# Fitting a helical minibinder to an Atlantibacter acetyltransferase

A surface that mixes apolar side chains with both kinds of charge poses an awkward problem: a binder has to cover it without leaving polar groups stripped of water and unpaired. Our site, on a putative acetyltransferase from Atlantibacter, is such a surface, and it is mostly helical.

Target sequence: MRIIALNASTLPIYCRELSTVLLDAQASGNLSGFPSSLSQEAAESTFYRLRDAISKHETLIWIARDESGVVGYARLDLCADTDGHNRAEIKGLMVHRRARRKGVGKLLIQTLEEAALRTRRGLLFLDVQAGTAGEAFWRAVGYRCLGELPDYVSSSDGYCRPAVIYYKRLFVASPYPRAVAS

Starting minibinder, 64 residues: SRLPGLREALASPNWKKDLKEFLKAFKNEYEMNMKHGSEEDKKEIREELKQVMKEVKEGVKANQ

Structure prediction before any mutation:
């Protein structure tokens, strides 16, 4: 098992395999940050378009590979807003069902968190569809539940479903002094 | 550019296997640029294909 960081020139090599992992994640309901009913070609195009964000240093992407190929994916979006340089959003974590329960997701997130530290991001956050196995995973790797947003996830069956927001403080940024009664 | 990776594969003790893996990876990259890329992306990958094929021919001959 190897974790590989992708750049704009290497990402196209893996777009087809990434689309396969995405379609597997959609079938098992462990997905965030992607539409719920993509064709393989549309999924390939979605990954291919990330080249621009990677080359601008706005997005970091990792894959996990074994002997059979790509089995995992993680994405970290580095907030570019002038007031958002301490935060980053986890925009995708996928592990193919053939590689689940082998610590692949944890290894991907550990790698992603190390990169967040190197880029000075003290606050990580993400959304996951409420009531899915993804919630237990995020809690197990030390993320805290902030709350639930209704109607966040548009499903292919025409219903909207809630998402739960999780976050983790990797370090305490320099807080603004406030007079707060406790 | 993929040329440094090609040269590394051709210099490997297992160059036949490493070349096969390189060519599979390059084919995937080529297909993605042709399917989804801009006209500039397509031009660049076509130019790189010419260099890759030239160095494959020369490298295979040198390893025989």
């Amino acid at each position: 098992m190897r974790i590989i960081a992708l750049n704009a020139s290497t990402l196209p090599i893996y777009c087809r395999e990434l689309s396969t992992v995405l379609l597997d994640a959609q079938a098992s309901g462990n997905l965030s940050g992607f539409p719920s009913s993509l064709s393989q070609e549309a999924a390939e195009s979605t990954f291919y378009r990330l080249r621009d964000a990677i080359s601008k240093h706005e997005t970091l992407i990792w894959i996990a590979r074994d002997e059979s190929g790509v089995v995992g994916y993680a994405r970290l979006d580095l907030c570019a807003d002038t007031d958002g340089h301490n935060r980053a959003e986890i925009k995708g974590l996928m592990v193919h069902r053939r590689a689940r329960r082998k610590g692949v997701g944890k290894l991907l997130i550990q790698t992603l968190e190390e990169a967040a530290l190197r880029t000075r991001r003290g606050l990580l956050f993400l959304d996951v569809q409420a009531g899915t196995a993804g919630e237990a995973f995020w809690r197990a790797v030390g993320y805290r539940c902030l709350g639930e947003l209704p109607d966040y996830v548009s499903s292919s069956d025409g219903y909207c479903r809630p998402a739960v927001i999780y976050y983790k403080r990797l370090f305490v940024a320099s807080p603004y002094p406030r007079a707060v009664a406790s | 550019s993929r040329l440094p990776g090609l040269r590394e594969a051709l210099a490997s003790p297992n160059w036949k296997k490493d070349l096969k893996e390189f060519l599979k990876a390059f084919k995937n990259e080529y297909e993605m640029n042709m399917k989804h890329g801009s006209e500039e992306d397509k031009k660049e990958i076509r130019e790189e294909l010419k260099q890759v094929m030239k160095e494959v021919k020369e490298g295979v001959k040198a390893n025989q």

All structures and binding outcomes here are computed, and none is measured. Each step mutates the current lead, the best design so far, and mutations carry forward only when the variant replaces it.

## The binder's N-terminus and second helix

We begin with R2L, in the binder's first helix, where the arginine rests against target I13. According to the prediction, R2L makes the binder worse at holding the target. The variant cannot be placed reliably on the site, so no contacts explain the loss.

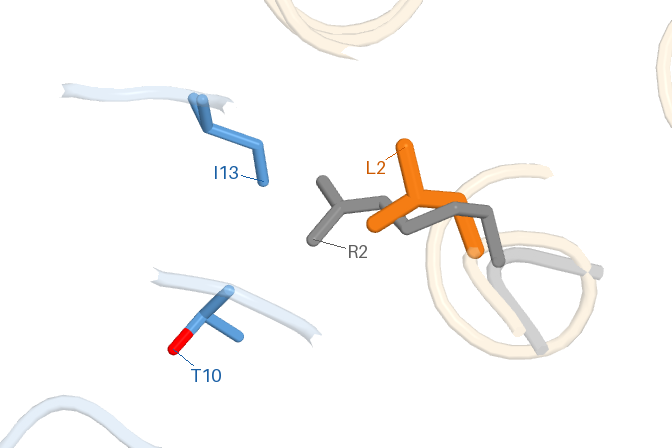
R2L, laid onto the earlier pose near target T10 and I13, with the old side chain gray, the new one orange and target residues blue. Dashes in these pictures mark polar contacts in a single prediction; the text follows the consensus of the predictions, so the two can differ.

N28W/H36W alters the second helix, where N28 touches target I13 and H36 lies against target E41, E44, S45 and Y48. This variant has lower predicted affinity than the current lead. Its position is uncertain; the indoles may be too bulky, but neither can be blamed individually.

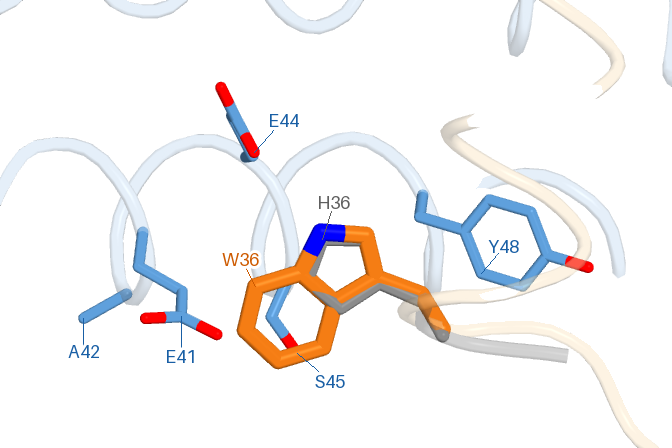
H36W, laid onto the earlier pose beside target E41, E44, S45 and Y48.

H36Y replaces only that histidine, facing the same four target residues. Against the current lead, it is predicted to give a far better binder, and it carries forward. The tyrosine packs against target E44, S45 and Y48 and hydrogen-bonds to E44 and the backbone of E41. These bonds probably outweigh the one lost between binder D41 and target Y48.

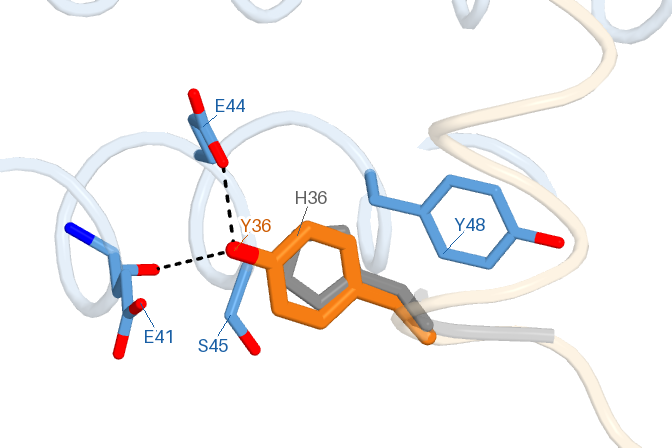
H36Y among target E41, E44, S45 and Y48.

## Charged contacts and the adjoining loop

R2H/K35L changes two basic residues. R2 now hydrogen-bonds to the backbone of target S9, while K35 forms a salt bridge with target E44 near the like-charged target R16. The prediction is that the pair makes the binder far worse at holding the target. No dependable complex emerges. Losing the salt bridge is a plausible cause, though the two mutations cannot be separated.

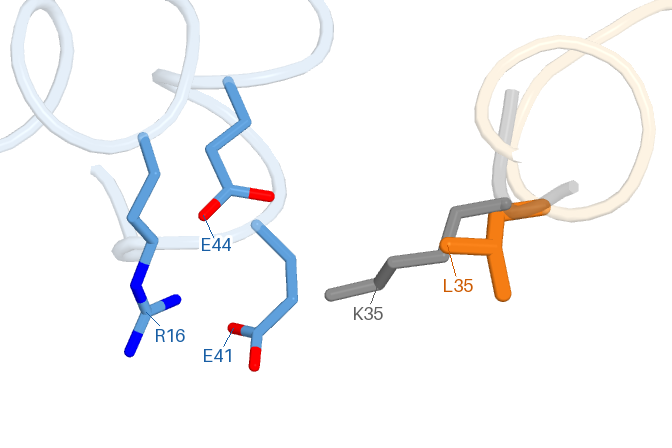
K35L beside target R16, E41 and E44.

D41K reverses a charge on the binder's third helix, where the aspartate pairs with target R51. Modelled affinity is far lower than the current lead's. The lysine sits close to R51, presumably turning attraction into repulsion.

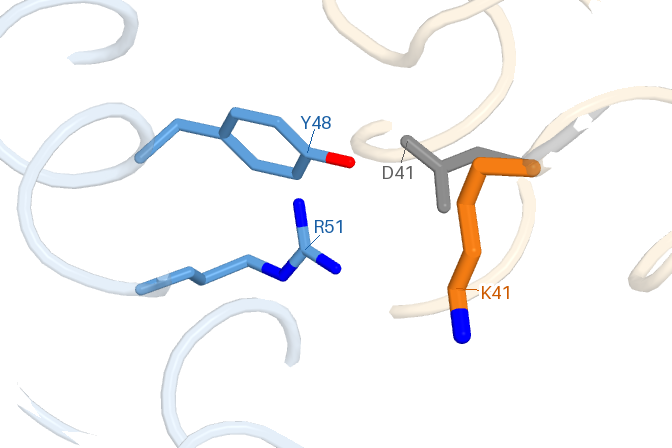
D41K with target Y48 and R51.

G37L adds a side chain to the binder loop between the second and third helices, where glycine just grazes target Y48. Against the current lead, the expected result is a far poorer binder. It has no reliable placement; perhaps leucine crowds the interface, or the turn needs glycine's backbone freedom.

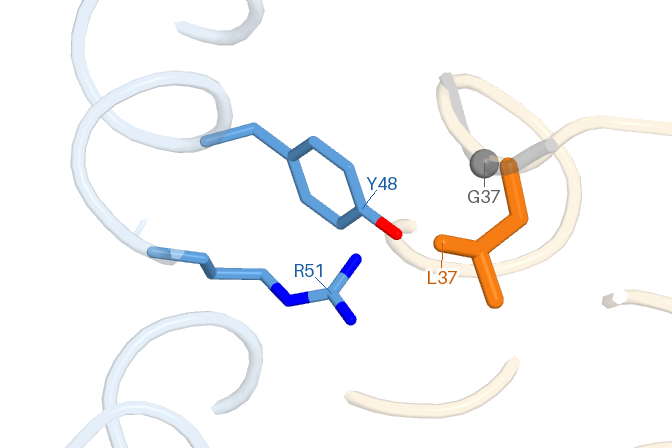
G37L, laid onto the earlier pose by target Y48 and R51.

## Along the second helix

N14D/E29A combines a binder loop position lacking steady target contact with a helix glutamate that only brushes target S9, P12 and I13. According to the prediction, the pair makes the binder better at holding the target, and both mutations are kept. A29 packs against target P12 and I13, D14 still makes no steady contact, and binder K35 gains a salt bridge to target E41. Alanine plausibly suits this apolar patch better than a carboxylate, but neither mutation is tested alone.

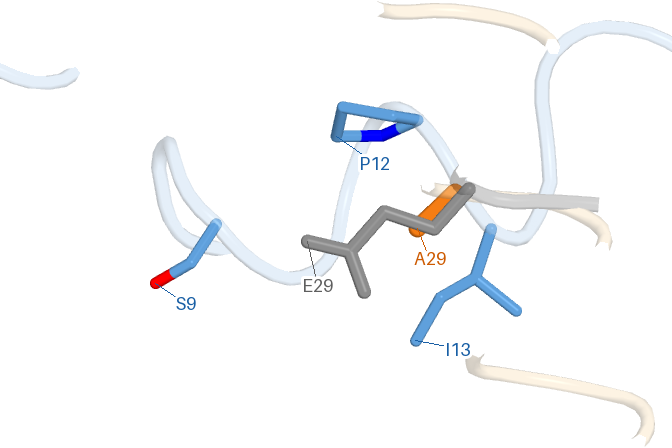
E29A against target S9, P12 and I13.

K35R exchanges the lysine that now bridges target E41 and E44. The variant's computed affinity is similar to that of the current lead, which stays. Arginine pairs with E44 alone and remains near target R16, suggesting that positive charge here matters more than the second bridge.

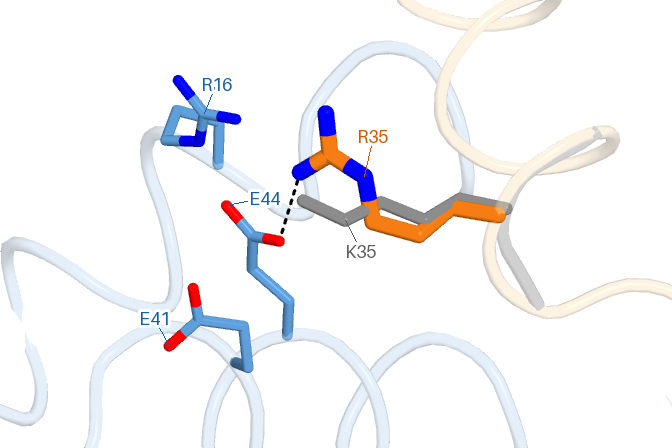
K35R with target R16, E41 and E44.

N28W/A29V enlarges two binder neighbours: N28 lies on target I13, and A29 on target P12 and I13. Against the current lead, this is predicted to leave a far poorer binder. The binding geometry is unresolved. Crowding seems likely, and both variants containing N28W lose ground, although neither isolates it.

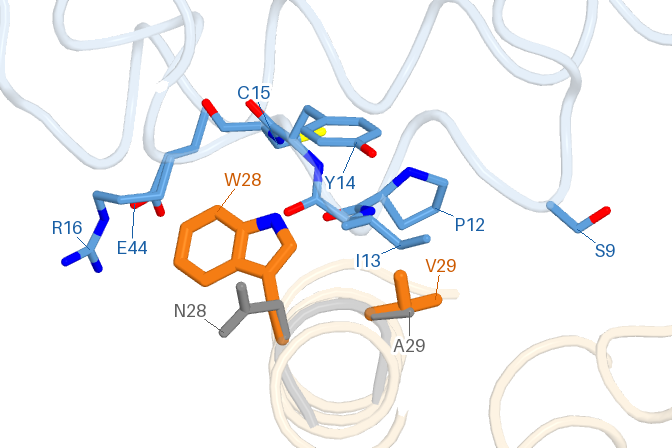
N28W/A29V, laid onto the earlier pose around target P12, I13 and R16.

## Around target Y48 and R51

G37D returns to the loop glycine at the edge of target Y48. The prediction has it making the binder worse at holding the target. The aspartate packs against Y48, hydrogen-bonds to it and pairs with target R51, but binder D41 loses R51 and binder K35 loses target E41. The new contacts apparently come at the expense of existing ones, and removing glycine may itself be costly, as G37L also suggests.

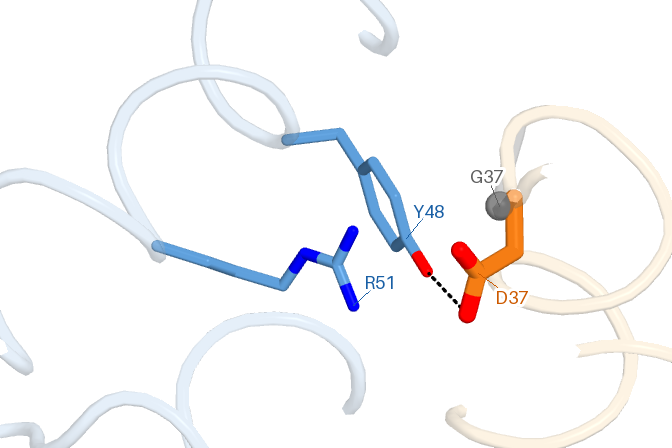
G37D beside target Y48 and R51.

Y36R replaces the tyrosine that hydrogen-bonds to target E41 and E44 and lies against target S45 and Y48. Predicted affinity falls far below the current lead's, and the complex is poorly defined. Despite the nearby glutamates, a flexible cation seems no substitute for a ring holding a hydroxyl in place.

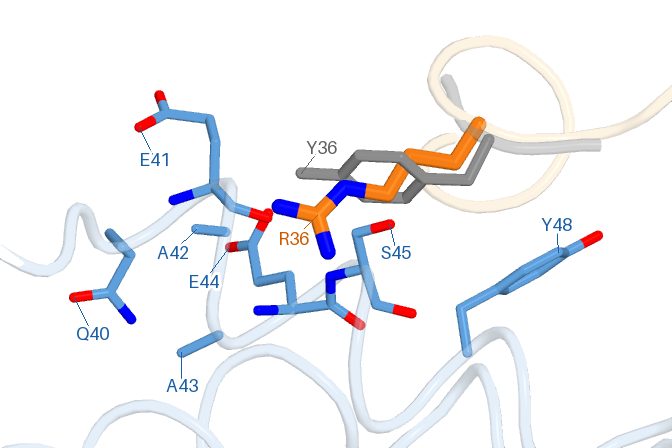
Y36R, laid onto the earlier pose among target E41, E44, S45 and Y48.

D41A removes the binder carboxylate paired with target R51. Relative to the current lead, it is predicted to give a poorer binder. Alanine makes only glancing contact with target Y48 and R51. The penalty is smaller than for D41K, consistent with losing an attraction without adding a repulsion.

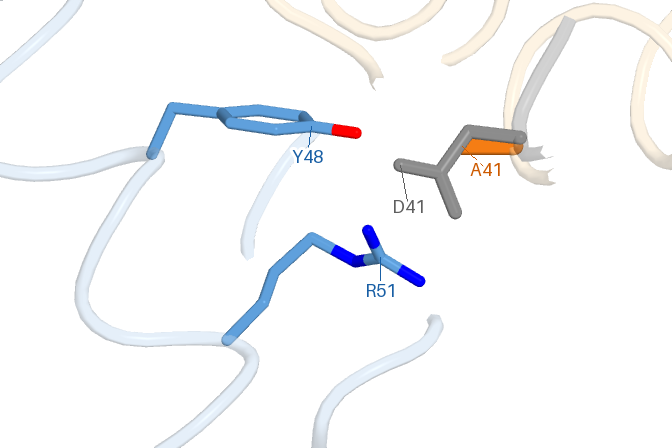
D41A near target Y48 and R51.

## The target surface from S9 to C15

R2Y replaces an arginine that, in the current lead, has no persistent target contact. According to the prediction, it makes the binder about as good at holding the target as before, and it is not kept. Tyrosine lies against target S9 and I13 and hydrogen-bonds to the S9 backbone. Why these added contacts bring no gain is unclear.

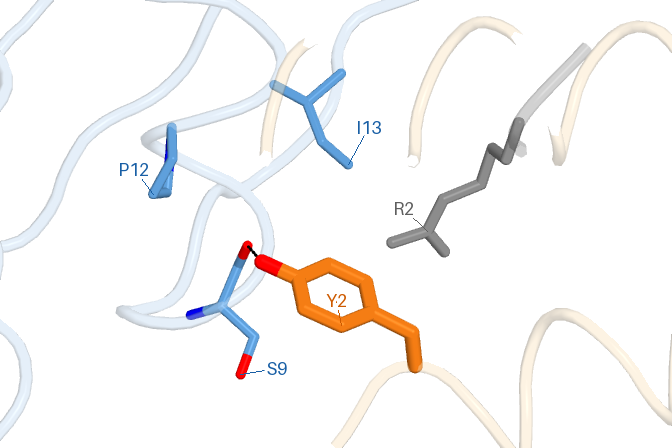
R2Y near target S9, P12 and I13, with the old binder laid onto the new pose.

A29W puts an indole where a methyl meets target P12 and I13. This variant has lower modelled affinity than the current lead. Tryptophan keeps both contacts and adds a hydrogen bond to the target S9 backbone, so the contacts alone do not explain the loss. A small residue may let the helix sit closer.

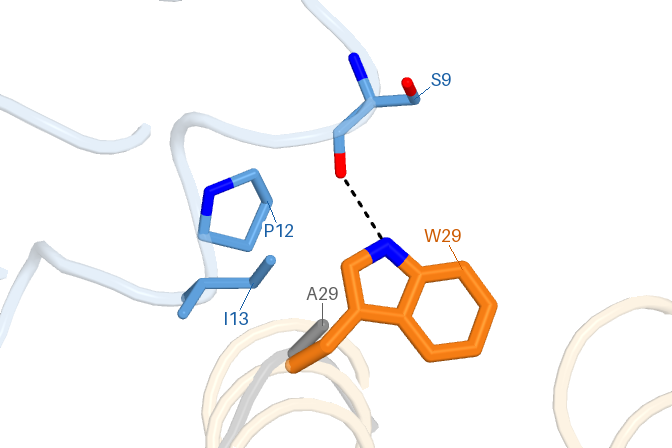
A29W against target S9, P12 and I13.

M32E changes the methionine that reaches across target P12, C15, E44 and Y48. Against the current lead, it is predicted to leave a far poorer binder. No trustworthy pose results, but burying a carboxylate in largely apolar surroundings, next to target E44, would probably be expensive.

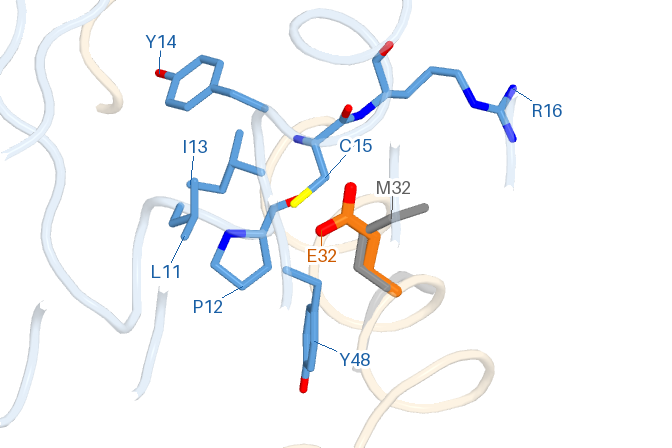
M32E, laid onto the earlier pose by target P12, C15 and Y48.

R2L is now made in a lead carrying N14D/E29A/H36Y, where the arginine has no steady target partner. According to the prediction, it makes the binder better at holding the target, and it carries forward. Leucine settles against target S9 and T10, and the backbone of binder S1 gains a hydrogen bond to S9. The same mutation ranks worse in the starting design, so its value appears to depend on how the rest of the binder is seated.

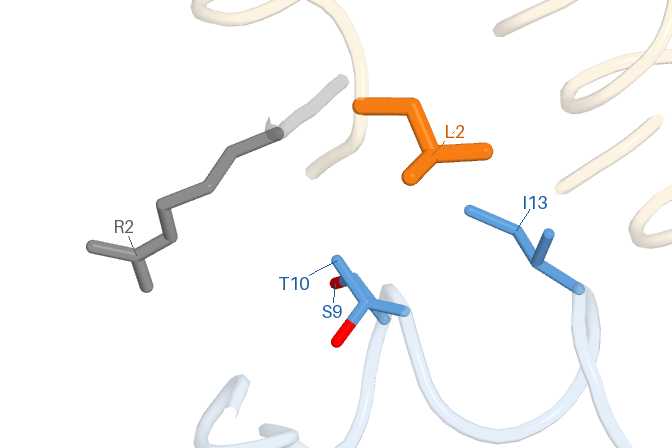
R2L near target S9, T10 and I13, with the old binder laid onto the new pose.

L2F/N33T changes that leucine on target S9 and T10, along with an asparagine that touches and hydrogen-bonds to target Y48. Computed affinity is lower than the current lead's. F2 lies against target S9 and I13, while T33 scarcely reaches target P12 and Y48. Binder D41 gains a hydrogen bond to Y48, but binder M32 loses its Y48 packing and binder K35 its bridge to target E41. A looser fit around Y48 may be responsible, though either mutation could contribute.

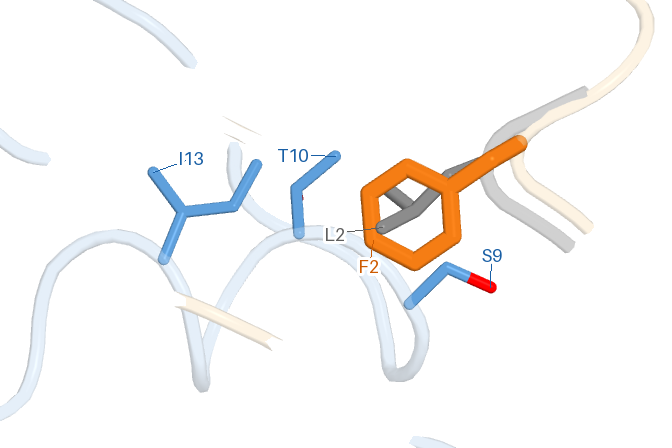
L2F beside target S9, T10 and I13.

## The interface as a whole

The best design in the series carries R2L/N14D/E29A/H36Y and is predicted to bind far better than the start, with a confidently modelled interface.

Final sequence: SLLPGLREALASPDWKKDLKEFLKAFKNAYEMNMKYGSEEDKKEIREELKQVMKEVKEGVKANQ

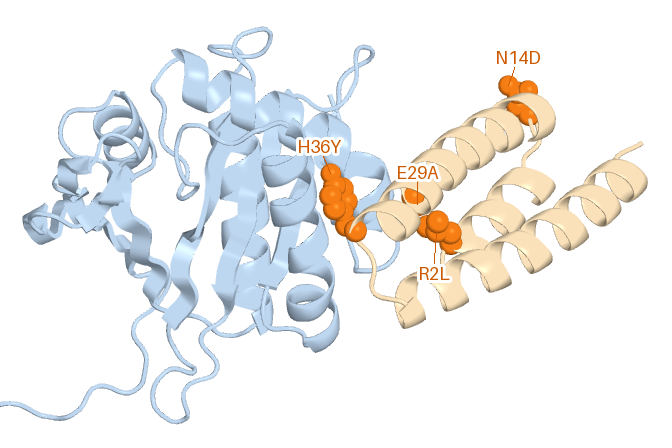
The final complex, with the target pale blue, the binder pale orange and side chains that differ from the start as orange spheres.

The predictions favor an interface built on the binder's second helix. Position 32 wants an apolar side chain such as methionine, spanning target P12, C15 and Y48. Position 36 wants tyrosine, which combines ring packing with hydrogen bonds to target E41 and E44. Around them, the favored design keeps compact A25, N28 and A29 against target I13, with binder N33 bonding to target Y48.

At the edges, the predictions favor lysine or arginine at binder position 35 for target E44, aspartate at binder 41 for target R51, and glycine at binder 37. Leucine helps at binder position 2 with the other retained mutations present. They disfavor charge at 32, arginine at 36, bulk around 28 and 29, and removing or reversing the charge at 41. Extra contacts alone do not guarantee better predicted binding, especially when they displace existing ones.